# Reading mutations in a nanobody against a Post-SET domain-containing protein

The target is a Post-SET domain-containing protein from Sordariomycetes.

Target sequence: MAPIKPHWVQPSHPDIQEVIVNEAAFTTKSISKISLPPFGLFAKLEFPPCTMAPKPTYATVQMDRDKHFDLNSDLLYINHSCEPSLIFDTSSMTVIAGPKGLKPGDELTFFYPSTEWYMAQPFDCLCGAPTCRGRIAGARDMTSAQLEGMWLNRHIRDLLEERDAGLKAKQEANGTDGTDGTNGTDGTDGTGRVNGVDAAPKADPAPAPAGAQRRGPTSRELSGEMGGDTAVQV

Starting nanobody, numbered sequentially along its chain: QLQLVESGGGLVQAGGSLRLSCTASGSINYAGWFRQGPGKEREFVASISSSGSSTYYVDSVKGRFTISRDNAKNTLYLQMNSLKSEDTAVYYCAALVFTVDESGVHWGKGTRVTVSS

The predicted pose of the binder on its target:
């Protein structure tokens, strides 16, 4: 069976990236074809081929607190690592080499929580690095210890600060909590419904692959594409 | 705006030592030193992780140069030992930022190092 063919012309980045498909394991990885010093430019995230996405999917990258875009290129095959070779900087819309730089043959990876606030399918990381952060989710669901030292995009840092401020305010209100909520809101049904809780008109996740070996979310994403609901647009 | 200011450059005899400093006006993440010799392109020298636990060097300076940082002072260092004439260059610090107002790679204006024989 041939691999799933994307709706873009492959290879999309023949001078800088090679995509290796392991059909038996239902995995992919991306390999650098170039050398870069630390912080050197790998690719620009231009529109086109990138397009704004109405909702997040396995194939999108989050660029702002409520904005997502489709890569529409082989850059989609860049897997997660807790010691990433690349940084996706969504404020400049560039992909740059991390502090180690890049050599031909290195795997192209980035730290997924650096762009993603919420991930529908968290996973246990298998990168094997001494600095592995263990279970990887969107930044919302990771601890400060798990995120320590990692470069994070502005929207992620802003959202973390808001989350931490909200937790602090809740702790400070505990001593009067039973009445404050009602007193401050006049005993309407103030029914502490679902407020803010549902910031999340989230994209449906790709189906989990059956029997596939994974190297982070890209393996999961690709396995789902054999017939998943977020599969190839033709 | 984030500013990076290098200092510690100067004239030194071959075999000597210098310590460069780079002070940032705010918090920085990954950081490094680059240099540009006469008639040459800017080249990588050394880089360091945000905590300082991982360091990387170009082969020509391994064992002679040491990158370090003091995050309480927002300062990056380059200790240069056993200097050679080929180390003559303008040295630039570069850093990625953590601030909510800025992102991307920022560069200092450079400090000159001249190694005489």

All structures and binding effects described here are computed predictions, and none has been tested by experiment.

## Round 1: V97P and E102S

What happens when the binder's CDR3 loop takes V97P and E102S?

Result: The modelled interaction gets stronger. V97 only grazes target W151, whereas P97 makes a backbone hydrogen bond to it. E102 has no lasting partner, whereas S102 bonds through its backbone to target R157, as binder T99 now does too. Proline may set a loop shape that favors these bonds, though neither mutation is tested alone. This variant becomes the parent sequence.

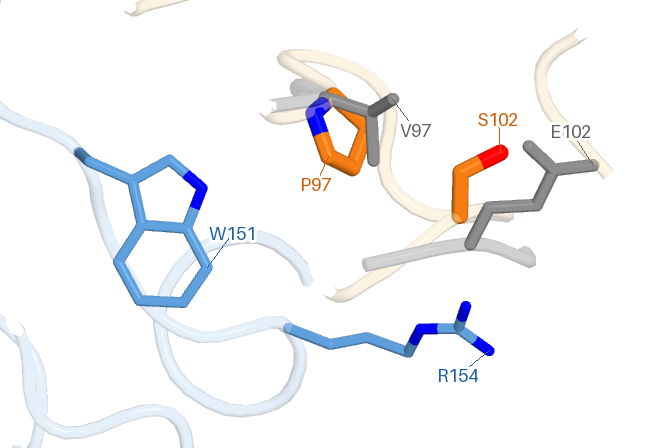
V97P and E102S beside target W151 and R154, with old side chains gray, new ones orange and target residues blue. In every panel, a dashed line is a polar contact in that particular model; the discussion ignores those that don't recur across predictions.

## Round 2: N29P

What does a proline do in CDR1, as N29P?

Result: Predicted binding is much weaker, so the parent sequence stays. Both side chains rest against target W151, but binder P97 and T99 lose their backbone bonds to target W151 and R157. Proline restricts the backbone and lacks an amide hydrogen, so it may distort CDR1 and disturb neighboring CDR3.

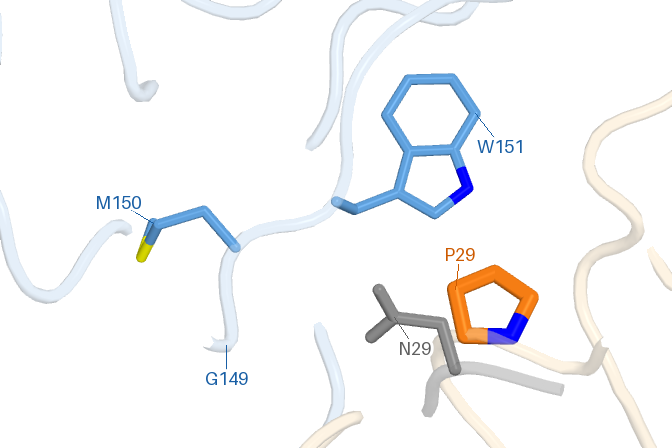
N29P with target G149, M150 and W151.

## Round 3: L96Y and V100N

How do L96Y, adding a ring, and V100N, adding an amide, fare together?

Result: They weaken the modelled interaction and are dropped. Y96 keeps leucine's contacts with target F39 and W151 and adds target I87 and I96. N100 hydrogen-bonds to target S91 and leans on R154, replacing valine's backbone bond to R154 and contact with R157. Binder T99 also loses its bond to target R157. The lost backbone bonds may outweigh the added packing.

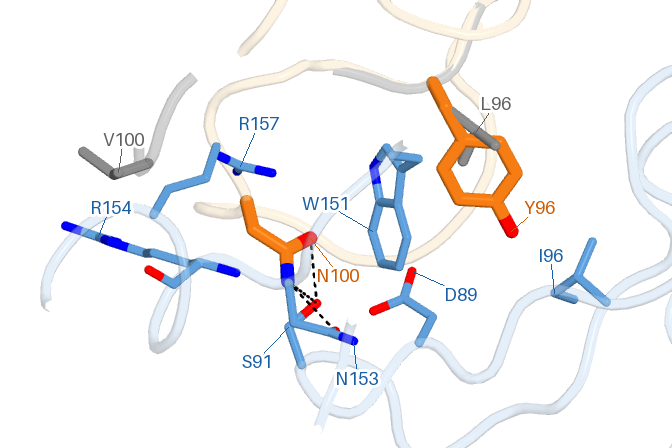
L96Y and V100N near target S91, I96, W151, R154 and R157, with the old binder laid onto the new pose.

## Round 4: N29S and S102E

Suppose N29S shortens one side chain while S102E restores the starting glutamate. What follows?

Result: The modelled interaction weakens, and neither mutation is kept. S29 still touches target W151. E102 lacks serine's backbone bond to target R157, and binder V100 loses contact with that arginine. This fits a preference for serine at 102, although N29S may share the cost.

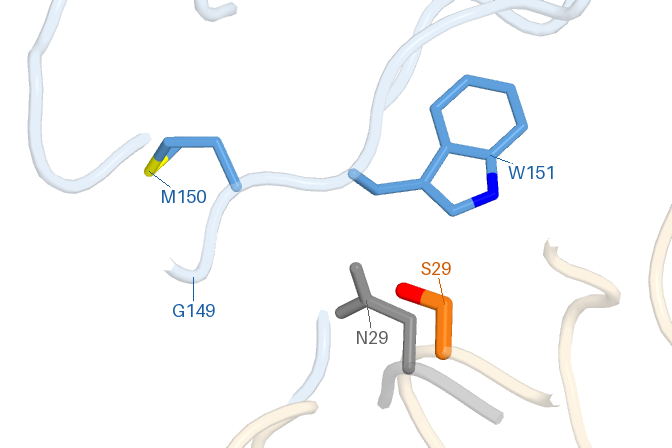
N29S with target G149, M150 and W151.

## Round 5: V105P

What about V105P, near the end of CDR3?

Result: Predicted binding is weaker, so valine stays. Proline keeps the contact with target F39, but binder T99 and T100's position, still valine here, lose their backbone bonds to target R157 and R154. A constraint at the loop's base seems to reach residues further along.

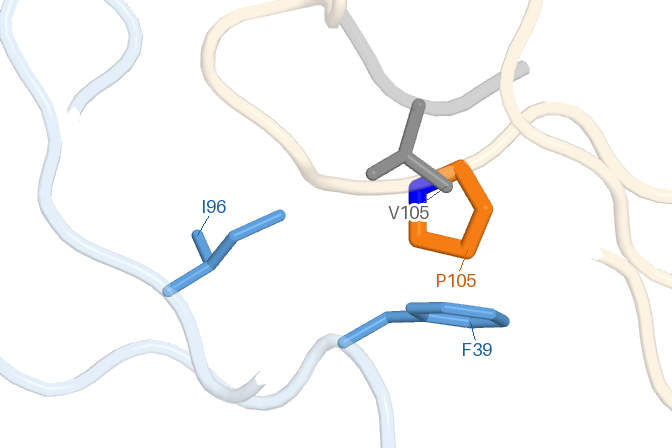
V105P with target F39 and I96.

## Round 6: N29D and L96I

How does the binder respond to N29D and L96I, which both preserve size?

Result: The modelled interaction is far weaker, and the pair is discarded. In the parent sequence, N29 lies against target W151, and L96 against target F39 and W151. The variant cannot be placed reliably, so its contacts offer no explanation. Either the new charge or isoleucine's branching could be responsible.

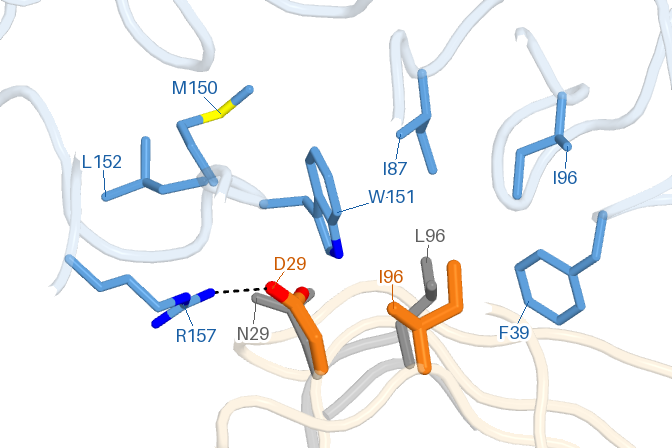
N29D and L96I near target F39, I87, I96 and W151.

## Round 7: S49T and V100T

What comes of introducing threonines through S49T and V100T?

Result: The predicted interaction strengthens, and both enter the parent sequence. S49 has no stable contact, and T49 merely brushes target P99. T100 retains valine's backbone bond to target R154 and contact with R157, and also reaches D158. Threonine resembles valine but carries a hydroxyl, which plausibly suits this charged helix. The two contributions are not separated.

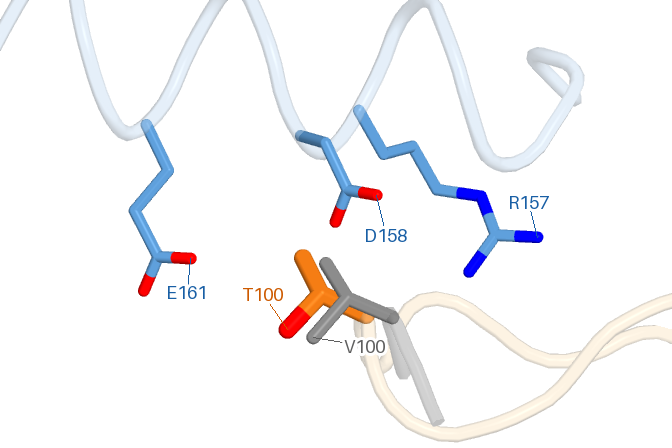
V100T with target R157, D158 and E161.

## Round 8: N29E and S47Y

What if two side chains grow, through N29E and S47Y?

Result: Predicted binding falls sharply, leaving the parent sequence unchanged. There, N29 touches target W151 and now bonds to the backbone of target M150, while S47 meets target P38 and bonds to the backbone of target P99. The variant has no dependable bound arrangement. Charge at 29 or crowding at 47 might disrupt those bonds, but this is conjecture.

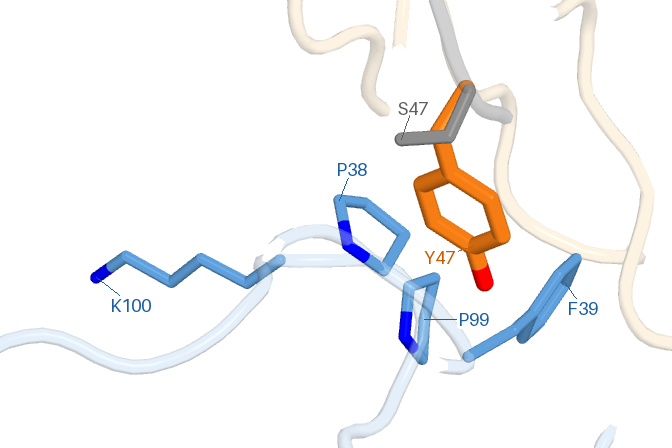
S47Y near target P38, F39, P99 and K100, with the variant laid onto the earlier design's pose.

## Round 9: Y30L and D101Y

Y30L removes a tyrosine and D101Y adds one. What is the net effect?

Result: The modelled interaction becomes much weaker, and both are set aside. Y30 spans target F39, I87, P99 and W151, while leucine reaches only F39 and P99. Either residue at 101 just skims target R154. Lost packing is one candidate cause, but the change in charge and bulk at 101 could matter without showing in the contacts.

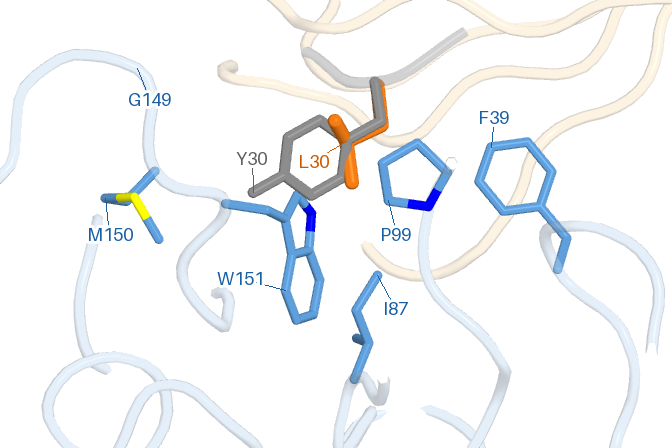
Y30L near target F39, I87, P99 and W151.

## Round 10: N29G and T100V

Where do N29G and a return to valine, T100V, lead?

Result: They give weaker predicted binding and are not retained. G29 loses the bond to target M150 and most contact with W151. V100 touches target R154 but lacks threonine's backbone bond to it and its contacts with R157 and D158. Binder T99 also releases target R157. Both sites probably contribute.

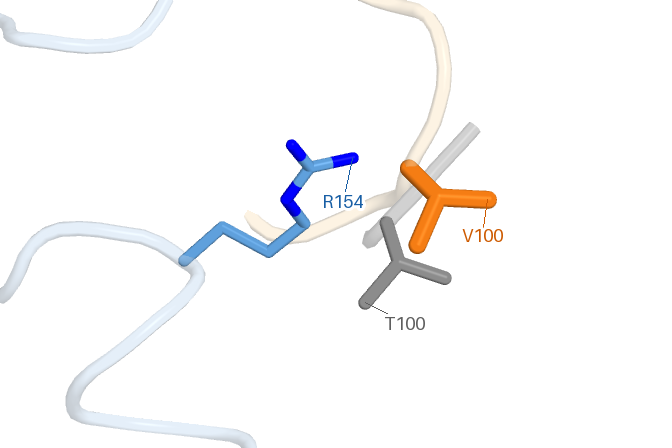
T100V beside target R154, with the old binder laid onto the new pose.

## Round 11: N29G and T99S

And if N29G is paired with T99S?

Result: The modelled interaction is weaker than with the parent sequence, which stays. G29 holds neither target M150 nor W151, and S99 lacks threonine's backbone bond to target R157. The two glycine variants suggest that the asparagine matters, though neither isolates it.

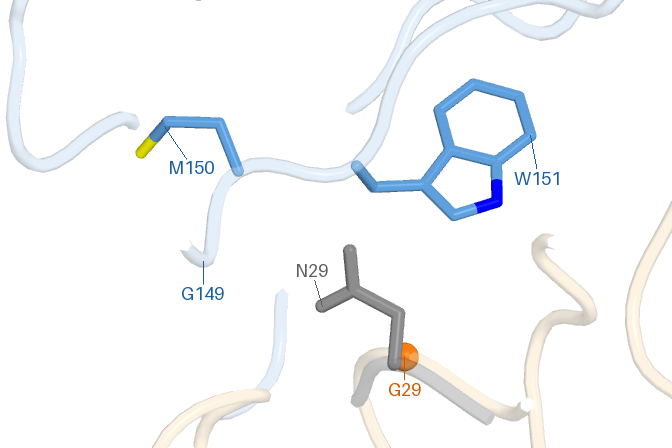
N29G with target G149, M150 and W151.

## Round 12: Y30Q

What does Y30Q do alone, exchanging a ring for a flexible amide?

Result: Predicted binding is about the same, and tyrosine is kept. Q30 touches target F39 and P99 but gives up I87 and W151. New hydrogen bonds, from binder N29 to target G149 and binder S103 to target R157, may compensate. Leucine loses the same contacts in round 9, so that loss alone does not explain the sharp decline there.

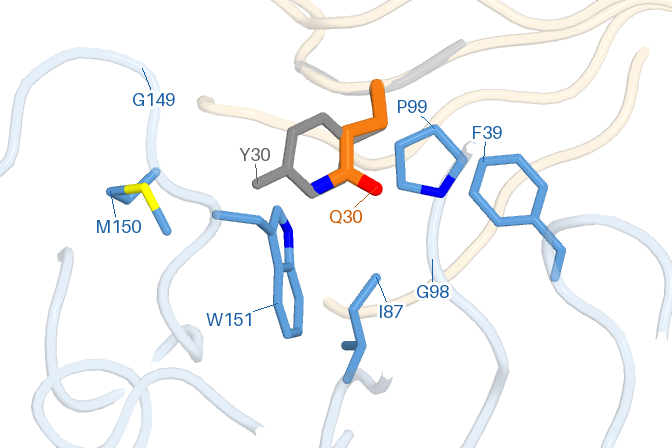
Y30Q near target F39, I87, P99 and W151.

## Round 13: F98T

How does F98T, replacing an aromatic side chain with a small polar one, affect things?

Result: The modelled interaction grows stronger, and F98T joins the parent sequence. F98 makes a backbone bond to target R157, which T98 scarcely reaches. The gains lie elsewhere: binder S103 and G104 form backbone bonds to target R157 and S91, and binder N29 replaces S50 in bonding to target G149. Removing the ring may let the loops settle more favorably.

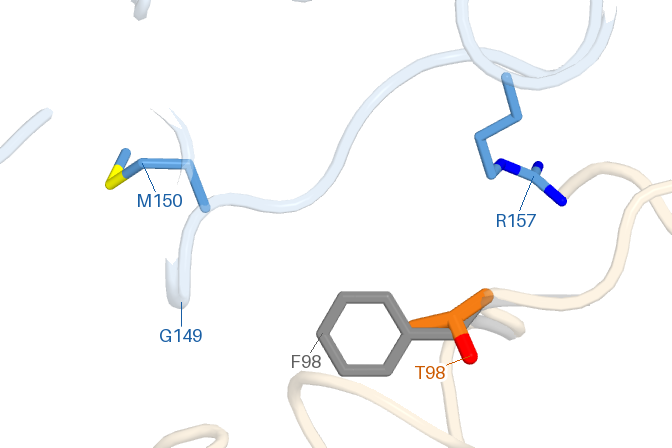
F98T with target G149, M150 and R157.

## Round 14: S47L and T98W

What happens with more hydrophobic bulk, from S47L and T98W?

Result: Predicted binding weakens, so neither is carried forward. L47 contacts target P38, F39 and P99 but cannot make serine's hydrogen bond to the P99 backbone. W98 only brushes target G149, M150 and R157, and the new backbone bonds of binder S103 and G104 disappear. This fits the idea that a large ring at 98 hinders the loop, although S47L may also contribute.

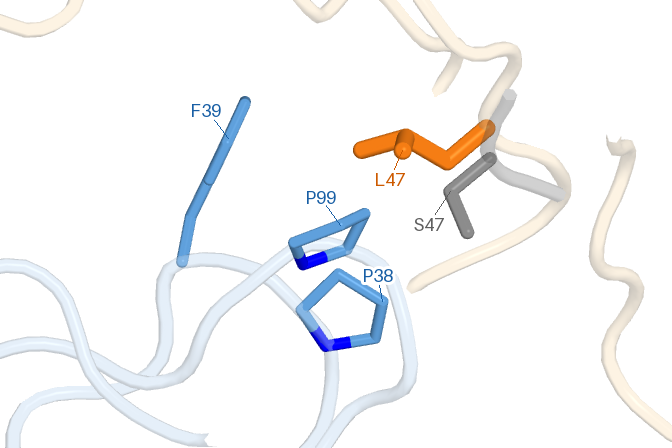
S47L with target P38, F39 and P99.

## Round 15: Y30A and S103D

How do a trimmed side chain, Y30A, and an added charge, S103D, combine?

Result: The modelled interaction is essentially unchanged, and the parent sequence stands. A30 keeps target F39 and P99 but loses I87 and W151. D103 trades serine's backbone bond to target R157 for a salt bridge, bonds to the target R154 backbone and touches S91, W151 and R154. However, it sits near negatively charged target D89, and binder N29 and G104 lose their bonds to target M150 and S91. Gains and losses may cancel.

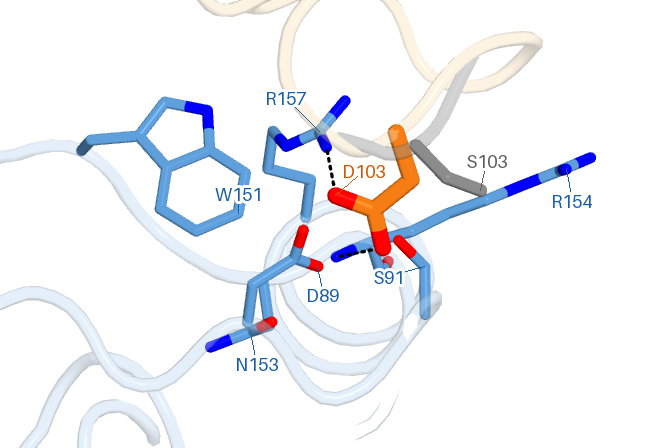
S103D near target D89, S91, W151, R154 and R157.

## What does this target want from a binder?

The best design is that of round 13, carrying S49T, V97P, F98T, V100T and E102S. Its modelled interaction is far stronger than the starting nanobody's, and its interface is predicted with confidence.

Final sequence: QLQLVESGGGLVQAGGSLRLSCTASGSINYAGWFRQGPGKEREFVASITSSGSSTYYVDSVKGRFTISRDNAKNTLYLQMNSLKSEDTAVYYCAALPTTTDSSGVHWGKGTRVTVSS

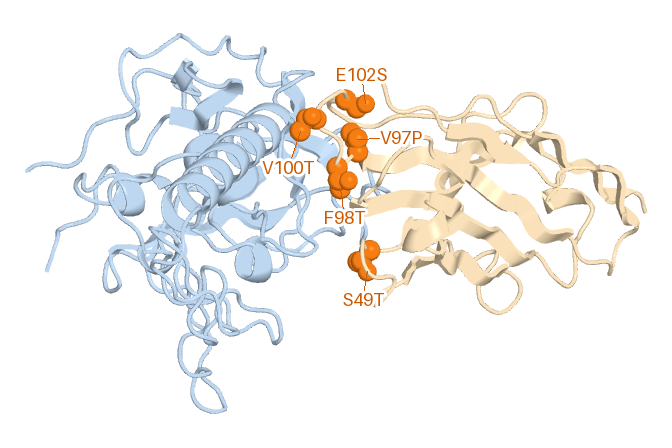
The whole final complex, with the target pale blue, the binder pale orange and side chains that differ from the start as orange spheres.

The predictions favor a CDR3 that offers its backbone for hydrogen bonding. Binder P97 bonds to target W151, T100 to target R154, G104 to target S91, and T99, S102 and S103 to target R157. The preferred loop has proline at 97 and small polar side chains at 98, 99, 100 and 102, with T100 also hydrogen-bonding to target E161.

They also favor nonpolar cover for target P37, P38, F39 and W151, supplied by binder Y30, F34, F44, A94, L96 and V105. Leucine is the preferred option tried at 96, while position 30 tolerates glutamine, or alanine alongside S103D. Compact, uncharged hydrogen-bonding side chains suit positions 29 and 47, where asparagine reaches the backbone of target G149 and M150, and serine that of target P99.

The predictions argue against proline at binder positions 29 and 105. Less certainly, because the mutations come in pairs, they disfavor an acid or glycine at 29, bulk at 47, tryptophan at 98, glutamate at 102, and Y30L with D101Y. In these models, extra packing tends not to repay the loss of CDR3's backbone hydrogen bonds.